# Antibody Fv mutations against a DUF1799 domain-containing protein

Target, a DUF1799 domain-containing protein from Pseudomonadota: MEIPPDQVEAVTLFFSLATQWREGFSGRIGLDYAAIRPTAEMAGIELTPDLFRDLRAMETEALKVWSEKRT

Starting Fv: VH: QVQLVQSGAEVKKPGASVKVSCKASGYTFTDYPISWVRQAPGQGLEWMGWIFPRLDLTSYNQKLQGRVTMTTDTSTSTAYMELRSLRSDDTAVYYCARGGEGSPFIFEYWGQGTLVTVSS VL: DIVMTQSPDSLAVSLGERATINCKSSQSLLSSLNGKNPLTWYQQKPGQPPKLLIYWASTRASGVPDRFSGSGSGTDFTLTISSLQAEDVAVYYCQSERKLRYTFGQGTKLEIK

The heavy chain (HC) and light chain (LC) are each numbered sequentially, without an antibody numbering scheme. All structures and binding outcomes here were computed rather than measured.

The site ran from the target's N-terminal loop along a helix bearing Val8, Val11, Phe14 and Phe15, and included a later helix bearing Ala62, Val65, Trp66 and Lys69. In the starting model, CDR-H2 covered much of this hydrophobic surface, with CDR-H1 and CDR-H3 converging on Phe15. The LC lay nearer the N-terminus, around the target's polar Asp6, Gln7 and Glu9. Each round was built on and compared with the best design up to that point, called the baseline.

## Round 1: LC Lys99Gly

LC Lys99, in CDR-L3, rested against the target's Asp6. Predicted binding deteriorated after the change to glycine, and the baseline was kept. The mutant could not be placed reliably, so its contacts were unknown. Losing a positive side chain beside an aspartate, or making the loop more flexible, may have been the cost.

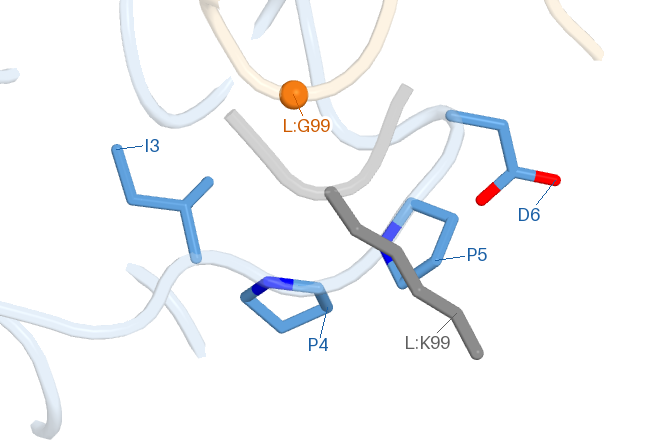
LC Lys99Gly beside target Ile3, Pro4, Pro5 and Asp6, with the old side chain in gray, the new one in orange and target residues in blue. Dashes in these pictures mark polar contacts in a single prediction; the discussion ignores those that don't recur across predictions.

## Round 2: HC Arg54Ser

HC Arg54, in CDR-H2, lay against target Ala18 and Thr19 and made a backbone hydrogen bond with Arg28. With serine, the Fv was predicted to bind more loosely, and arginine stayed. No dependable complex emerged, but serine was probably too short to cover the surface that arginine's long side chain reached.

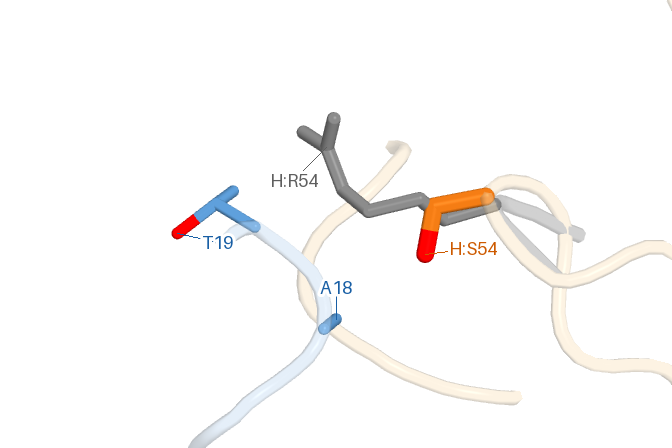
HC Arg54Ser with target Ala18 and Thr19.

## Round 3: LC Glu97Val

LC Glu97, in CDR-L3, sat against the target's Val8. The computed verdict on valine was improved binding, and the mutant became the baseline. The new residue only grazed Val8, so extra packing was an unlikely explanation. More plausibly, it helped to remove a carboxylate from beside a hydrophobic residue in an already acidic stretch of the target.

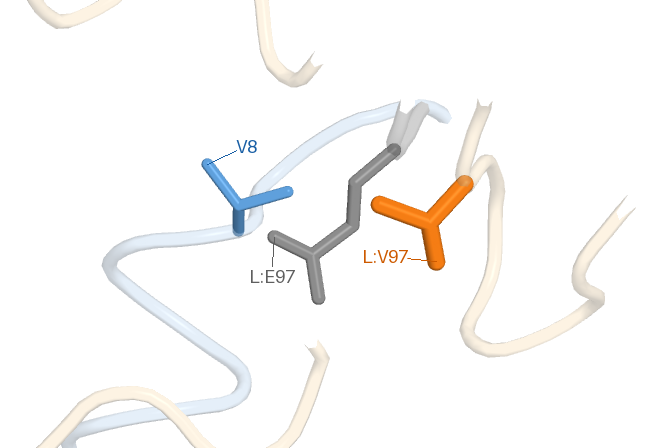
LC Glu97Val with target Val8.

## Round 4: HC Pro33Phe and HC Glu101Thr

HC Pro33, in CDR-H1, touched target Phe15, while HC Glu101, in CDR-H3, had no consistent partner on the target. The double mutant was predicted to be tighter than the baseline, and both mutations were carried forward.

HC Phe33 still met Phe15, and HC Thr101 made no lasting contact. HC Leu55 now reached Phe15 too, while HC Pro104 left it, LC Pro38 left Val8 and LC Lys99 left Pro4. Aromatic packing and the removal of another negative charge were both plausible contributors, and the round could not separate them.

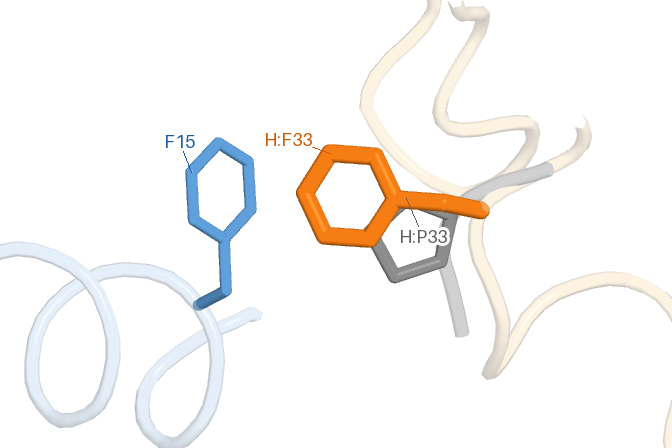
HC Pro33Phe with target Phe15.

## Round 5: HC Phe105Thr

HC Phe105, in CDR-H3, covered target Val8 and Val11. Threonine brought a loss in modelled binding and was dropped. It touched Val8 alone, although LC Pro38 returned to Val8 and LC Ser32 gained a hydrogen bond to Gln7. A small, polar side chain was probably a poor match for this hydrophobic face of the helix.

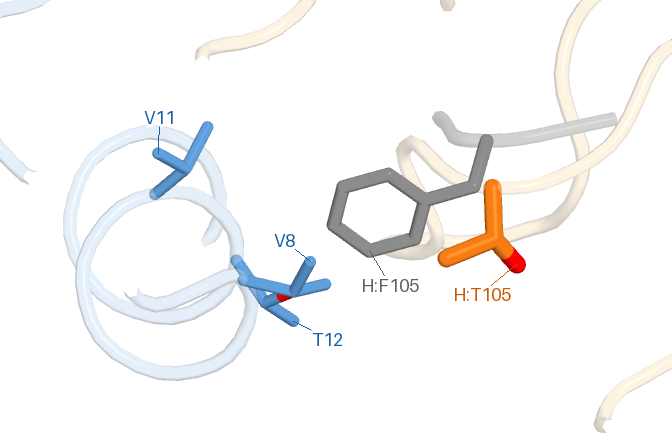
HC Phe105Thr with target Val8, Val11 and Thr12.

## Round 6: HC Thr58Ser and HC Gly102Ser

HC Thr58, in CDR-H2, shared a main-chain hydrogen bond with target Met1, and HC Gly102, in CDR-H3, just brushed Thr12. Predicted binding improved with the two serines, and they joined the baseline.

HC Ser58 kept the bond to Met1, while HC Ser102 had no regular target contact. At the target's Asp6, LC Lys99 gained a salt bridge and LC Arg98 lost its packing. The mutated residues' own contacts did not explain the gain, which could not be assigned to either one.

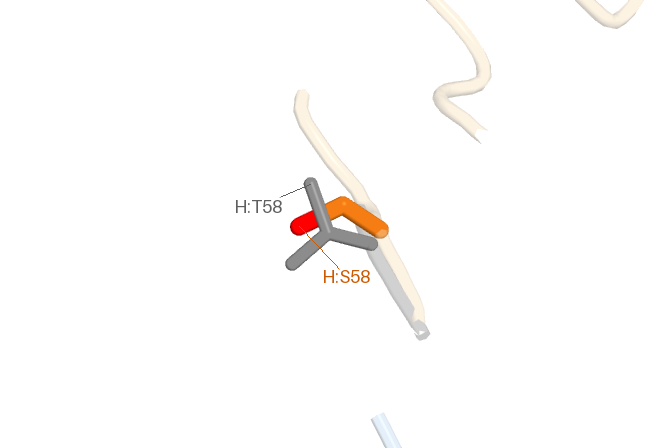
HC Thr58Ser, with no target residue near enough to be drawn.

## Round 7: HC Phe33Tyr and LC Leu33Lys

HC Phe33 leaned on target Phe15, and LC Leu33, in CDR-L1, lay across Gln7 and Glu9. The pair was predicted to bind far more loosely, and neither mutation was kept.

HC Tyr33 no longer held the target, and LC Lys33 touched only Gln7, forming no salt bridge with Glu9. HC Leu55 lost Phe15 and LC Lys99 lost its bridge to Asp6, although HC Pro104 picked up Val11. The added hydroxyl may have disturbed the cluster around Phe15, but the lysine could equally have been responsible.

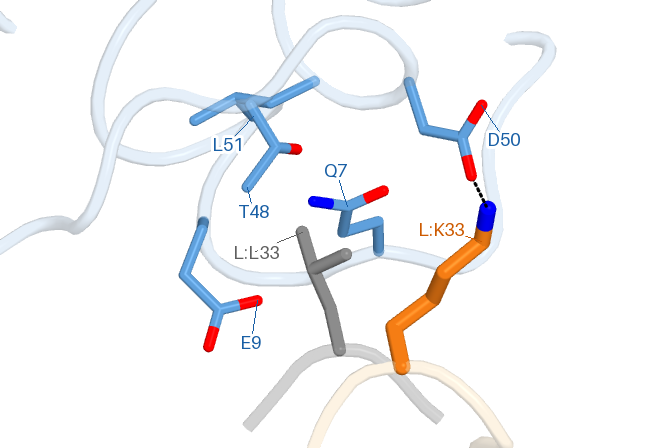
LC Leu33Lys with target Gln7, Glu9, Thr48, Asp50 and Leu51.

## Round 8: HC Phe105Ile

HC Phe105 still spanned target Val8 and Val11. The computed verdict on isoleucine was essentially unchanged binding, so the baseline stood. HC Ile105 touched only Val8, which HC Pro104 now also reached. Threonine had likewise given up Val11, so the difference between the two suggested that hydrophobic character mattered more here than an aromatic ring or the Val11 contact.

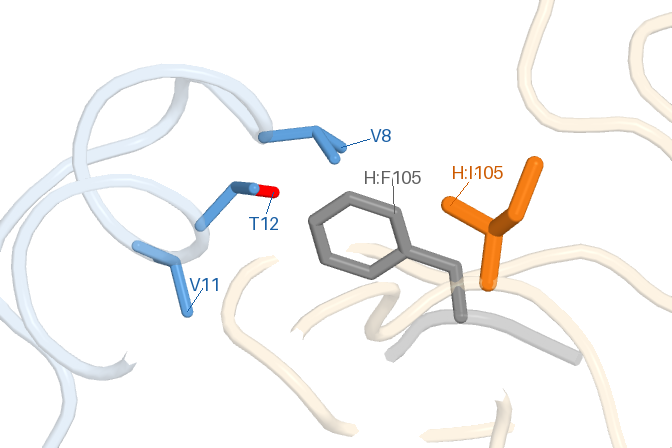
HC Phe105Ile with target Val8, Val11 and Thr12.

## Round 9: HC Ile106Tyr

HC Ile106, in CDR-H3, had no persistent contact with the target. The tyrosine mutant was modelled as the tighter binder and became the baseline. HC Tyr106 did not engage the target either. LC Arg98 regained its packing against Asp6 as LC Lys99 lost its salt bridge there. These contacts offered no clear explanation, though an indirect effect on loop shape or chain pairing was possible.

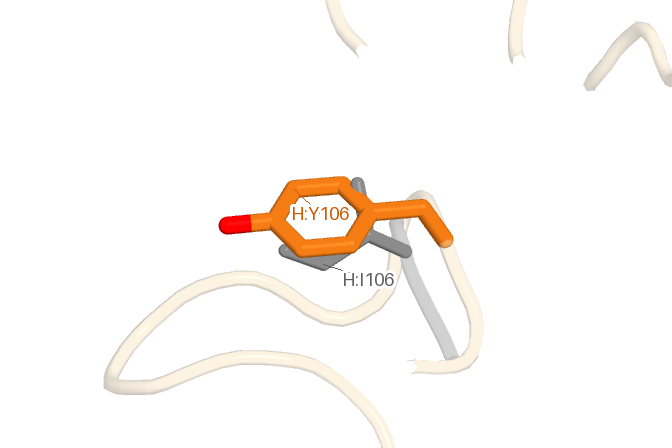
HC Ile106Tyr, with no target residue close enough to appear.

## Round 10: HC Phe105Tyr and LC Leu33Ile

HC Phe105 contacted target Val8 and Val11, while LC Leu33 contacted Gln7 and Glu9 and had a backbone hydrogen bond with Glu9. Together the mutations produced a loss in predicted binding and were set aside.

HC Tyr105 kept both valines and added a hydrogen bond to the Val8 backbone. LC Ile33 kept its packing but lost the bond with Glu9. That loss, or the cost of burying a hydroxyl, may have outweighed the new bond.

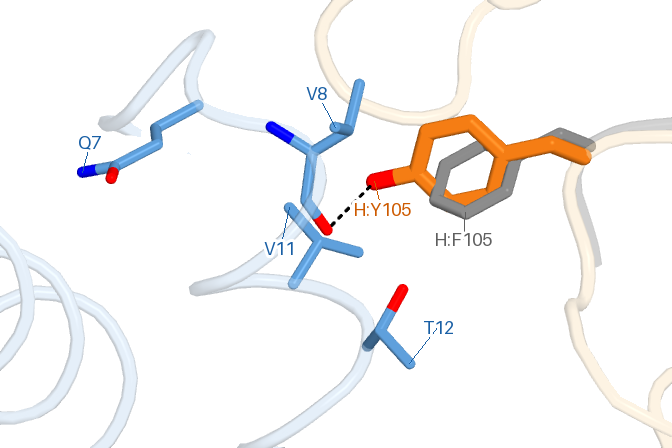
HC Phe105Tyr with target Gln7, Val8, Val11 and Thr12.

## Round 11: HC Leu55Gly and LC Leu100Pro

HC Leu55, in CDR-H2, nestled among target Phe15, Ala18 and Trp66, with a backbone hydrogen bond to Trp66. LC Leu100, in CDR-L3, met Ile3, Val11 and Phe15. Predicted binding deteriorated sharply with glycine and proline in their places, and both leucines stayed.

The model gave no trustworthy arrangement of the complex. Glycine removed a hydrophobic side chain, and proline shortened another while constraining its loop, so either could have undermined the packing around Phe15.

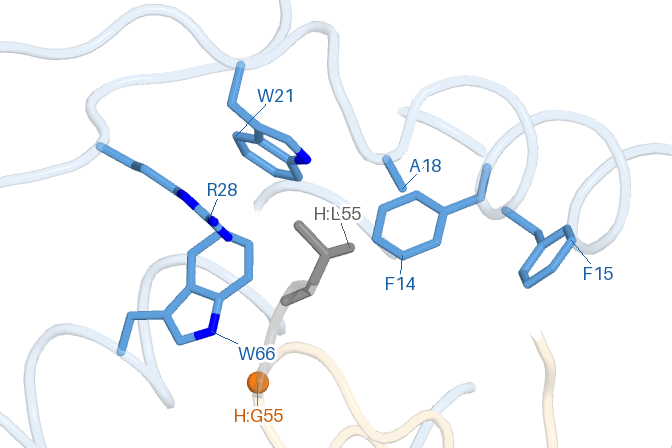
HC Leu55Gly with target Phe14, Phe15, Ala18, Trp21, Arg28 and Trp66.

## Round 12: LC Lys99Asn

By this point LC Lys99 lay along target Ile3, Pro5 and Asp6. With asparagine, the Fv was expected to bind more loosely, and the baseline held. LC Asn99 retained Ile3 and Pro5 and hydrogen-bonded to the Ile3 backbone, but lost Asp6, against which LC Arg98 also stopped packing. Taken with the glycine result, this suggested a preference for a long, positive side chain near Asp6.

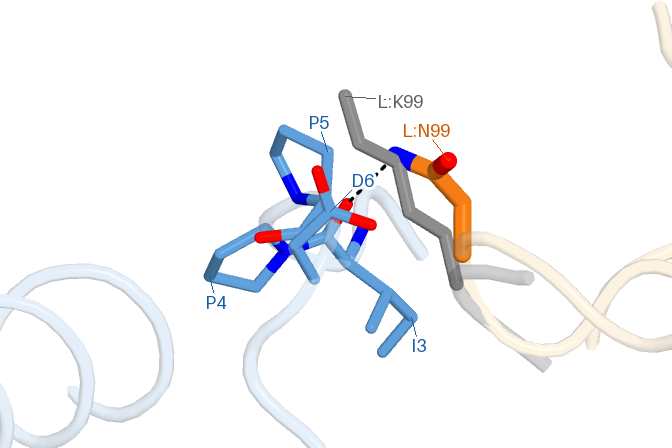
LC Lys99Asn with target Ile3, Pro4, Pro5 and Asp6.

## Round 13: LC Leu100Phe

LC Leu100 occupied the space between target Ile3, Val11 and Phe15. The computed verdict on phenylalanine was greatly reduced binding, and leucine was retained. The mutant's position on the target was too uncertain to read contacts from. Since both residues are hydrophobic, the likely problem was fitting a larger, rigid ring into that space.

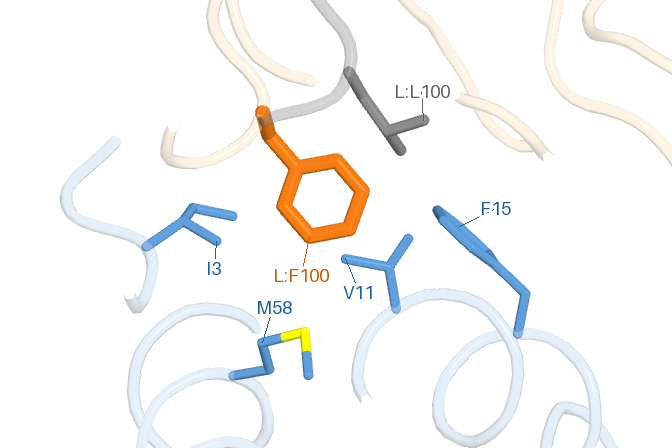
LC Leu100Phe with target Ile3, Val11, Phe15 and Met58.

## Round 14: HC Leu55Met

HC Leu55 bridged target Phe15, Ala18 and Trp66. The methionine mutant was predicted to be looser than the baseline and was not adopted. HC Met55 kept those partners and the backbone bond to Trp66, and also reached Phe14 and Trp21, while LC Leu33 lost Gln7. Wider contact thus brought no predicted benefit, perhaps because flexible methionine fitted less snugly than branched leucine.

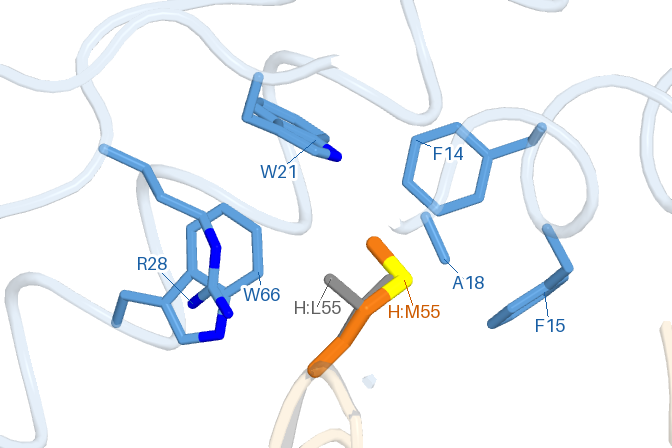
HC Leu55Met with target Phe14, Phe15, Ala18, Trp21, Arg28 and Trp66.

## Round 15: LC Leu100Val

LC Leu100 again began in contact with target Ile3, Val11 and Phe15. Shortening it to valine meant a loss in modelled binding, leaving the baseline in place. LC Val100 kept Ile3 and Val11 but fell short of Phe15. Alongside phenylalanine, this pointed to a narrow size preference.

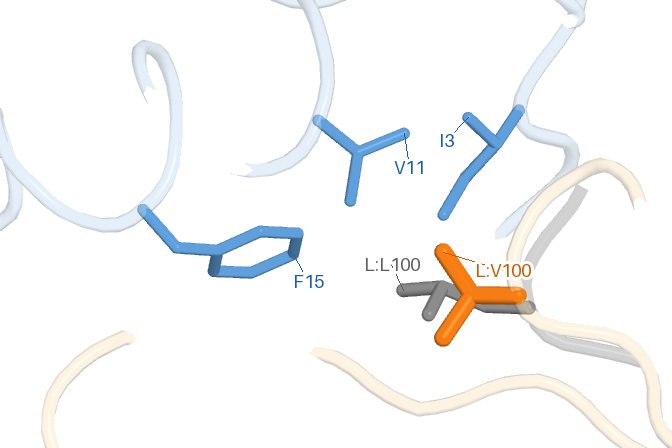
LC Leu100Val with target Ile3, Val11 and Phe15.

## Round 16: HC Leu57Phe and HC Ser102Asn

HC Leu57, in CDR-H2, was surrounded by target Met1, Phe14, Ala62, Val65 and Trp66, while HC Ser102 at most skimmed Thr12. Predicted binding deteriorated greatly, and both mutations were discarded.

HC Phe57 gained Phe15 but lost Met1 and Trp66, and HC Asn102 found no stable partner. HC Ser58 and Ser59 lost their hydrogen bonds to the Met1 backbone, and HC Trp50 lost Ile3. The ring may have displaced the target's N-terminus, although its effect was not isolated from the asparagine's.

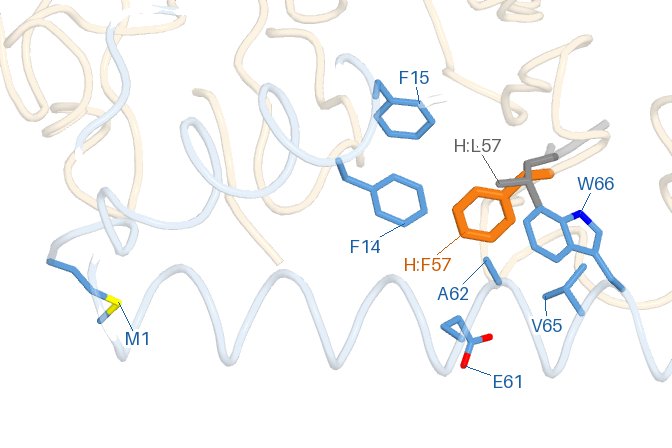
HC Leu57Phe with target Met1, Phe14, Phe15, Glu61, Ala62, Val65 and Trp66.

## Round 17: HC Ser58Met and LC Leu100Trp

HC Ser58 held target Met1 through the main chain, and LC Leu100 touched Ile3, Val11 and Phe15. This pair was predicted to bind far more loosely and was not carried forward.

HC Met58 preserved the Met1 bond and added contact with Lys69. LC Trp100 kept Val11 and Phe15 but lost Ile3. Packing also disappeared between HC Phe105 and Val11, LC Arg98 and Asp6, and LC Lys99 and Ile3. Crowding by tryptophan would fit the phenylalanine result, though the methionine was not tested alone.

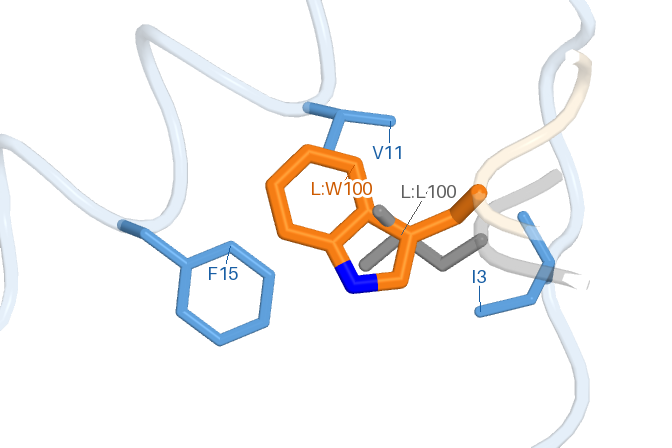
LC Leu100Trp with target Ile3, Val11 and Phe15.

## The final design

The best design was the baseline set in round 9, carrying LC Glu97Val and HC Pro33Phe, Thr58Ser, Glu101Thr, Gly102Ser and Ile106Tyr. It was predicted to bind far better than the starting Fv, with a confidently modelled interface.

Final Fv: VH: QVQLVQSGAEVKKPGASVKVSCKASGYTFTDYFISWVRQAPGQGLEWMGWIFPRLDLSSYNQKLQGRVTMTTDTSTSTAYMELRSLRSDDTAVYYCARGGTSSPFYFEYWGQGTLVTVSS VL: DIVMTQSPDSLAVSLGERATINCKSSQSLLSSLNGKNPLTWYQQKPGQPPKLLIYWASTRASGVPDRFSGSGSGTDFTLTISSLQAEDVAVYYCQSVRKLRYTFGQGTKLEIK

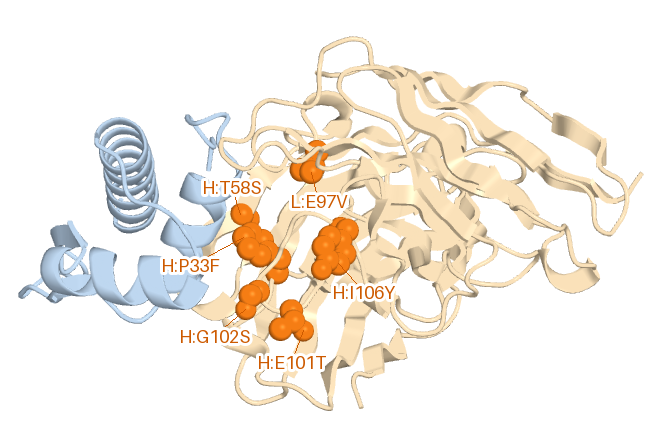
The whole final complex, with the target in pale blue, the binder in pale orange and side chains that differ from the start as orange spheres.

## What the predictions favor against this target

The modelled interface centered on target Phe15, enclosed by HC Trp50, Phe52, Phe33 and Leu55 and by LC Leu100. The predictions favored closely fitted hydrophobic side chains here. Leucine beat both valine and phenylalanine at LC 100, and beat methionine at HC 55. At HC 105, facing target Val8, phenylalanine and isoleucine were comparable and threonine was poorer. Evidence for phenylalanine at HC 33, and for leucine at HC 57 and LC 33, came only from paired mutations.

At the rim, the predictions favored lysine at LC 99 near target Asp6, arginine at HC 54 over Ala18 and Thr19, and valine rather than glutamate at LC 97. The final model also had salt bridges from LC Arg98 to Asp6 and HC Asp56 to Lys69, plus hydrogen bonds from HC Ser58 and Ser59 to Met1 and from CDR-L1 to Glu9. Tyrosine was favored at HC 106 despite lying off the interface.

The changes to avoid, on these predictions, were aromatic rings at LC 100, a small polar residue at HC 105, and short, neutral replacements for HC Arg54 or LC Lys99. An added contact or hydrogen bond was not in itself a sign of better predicted binding.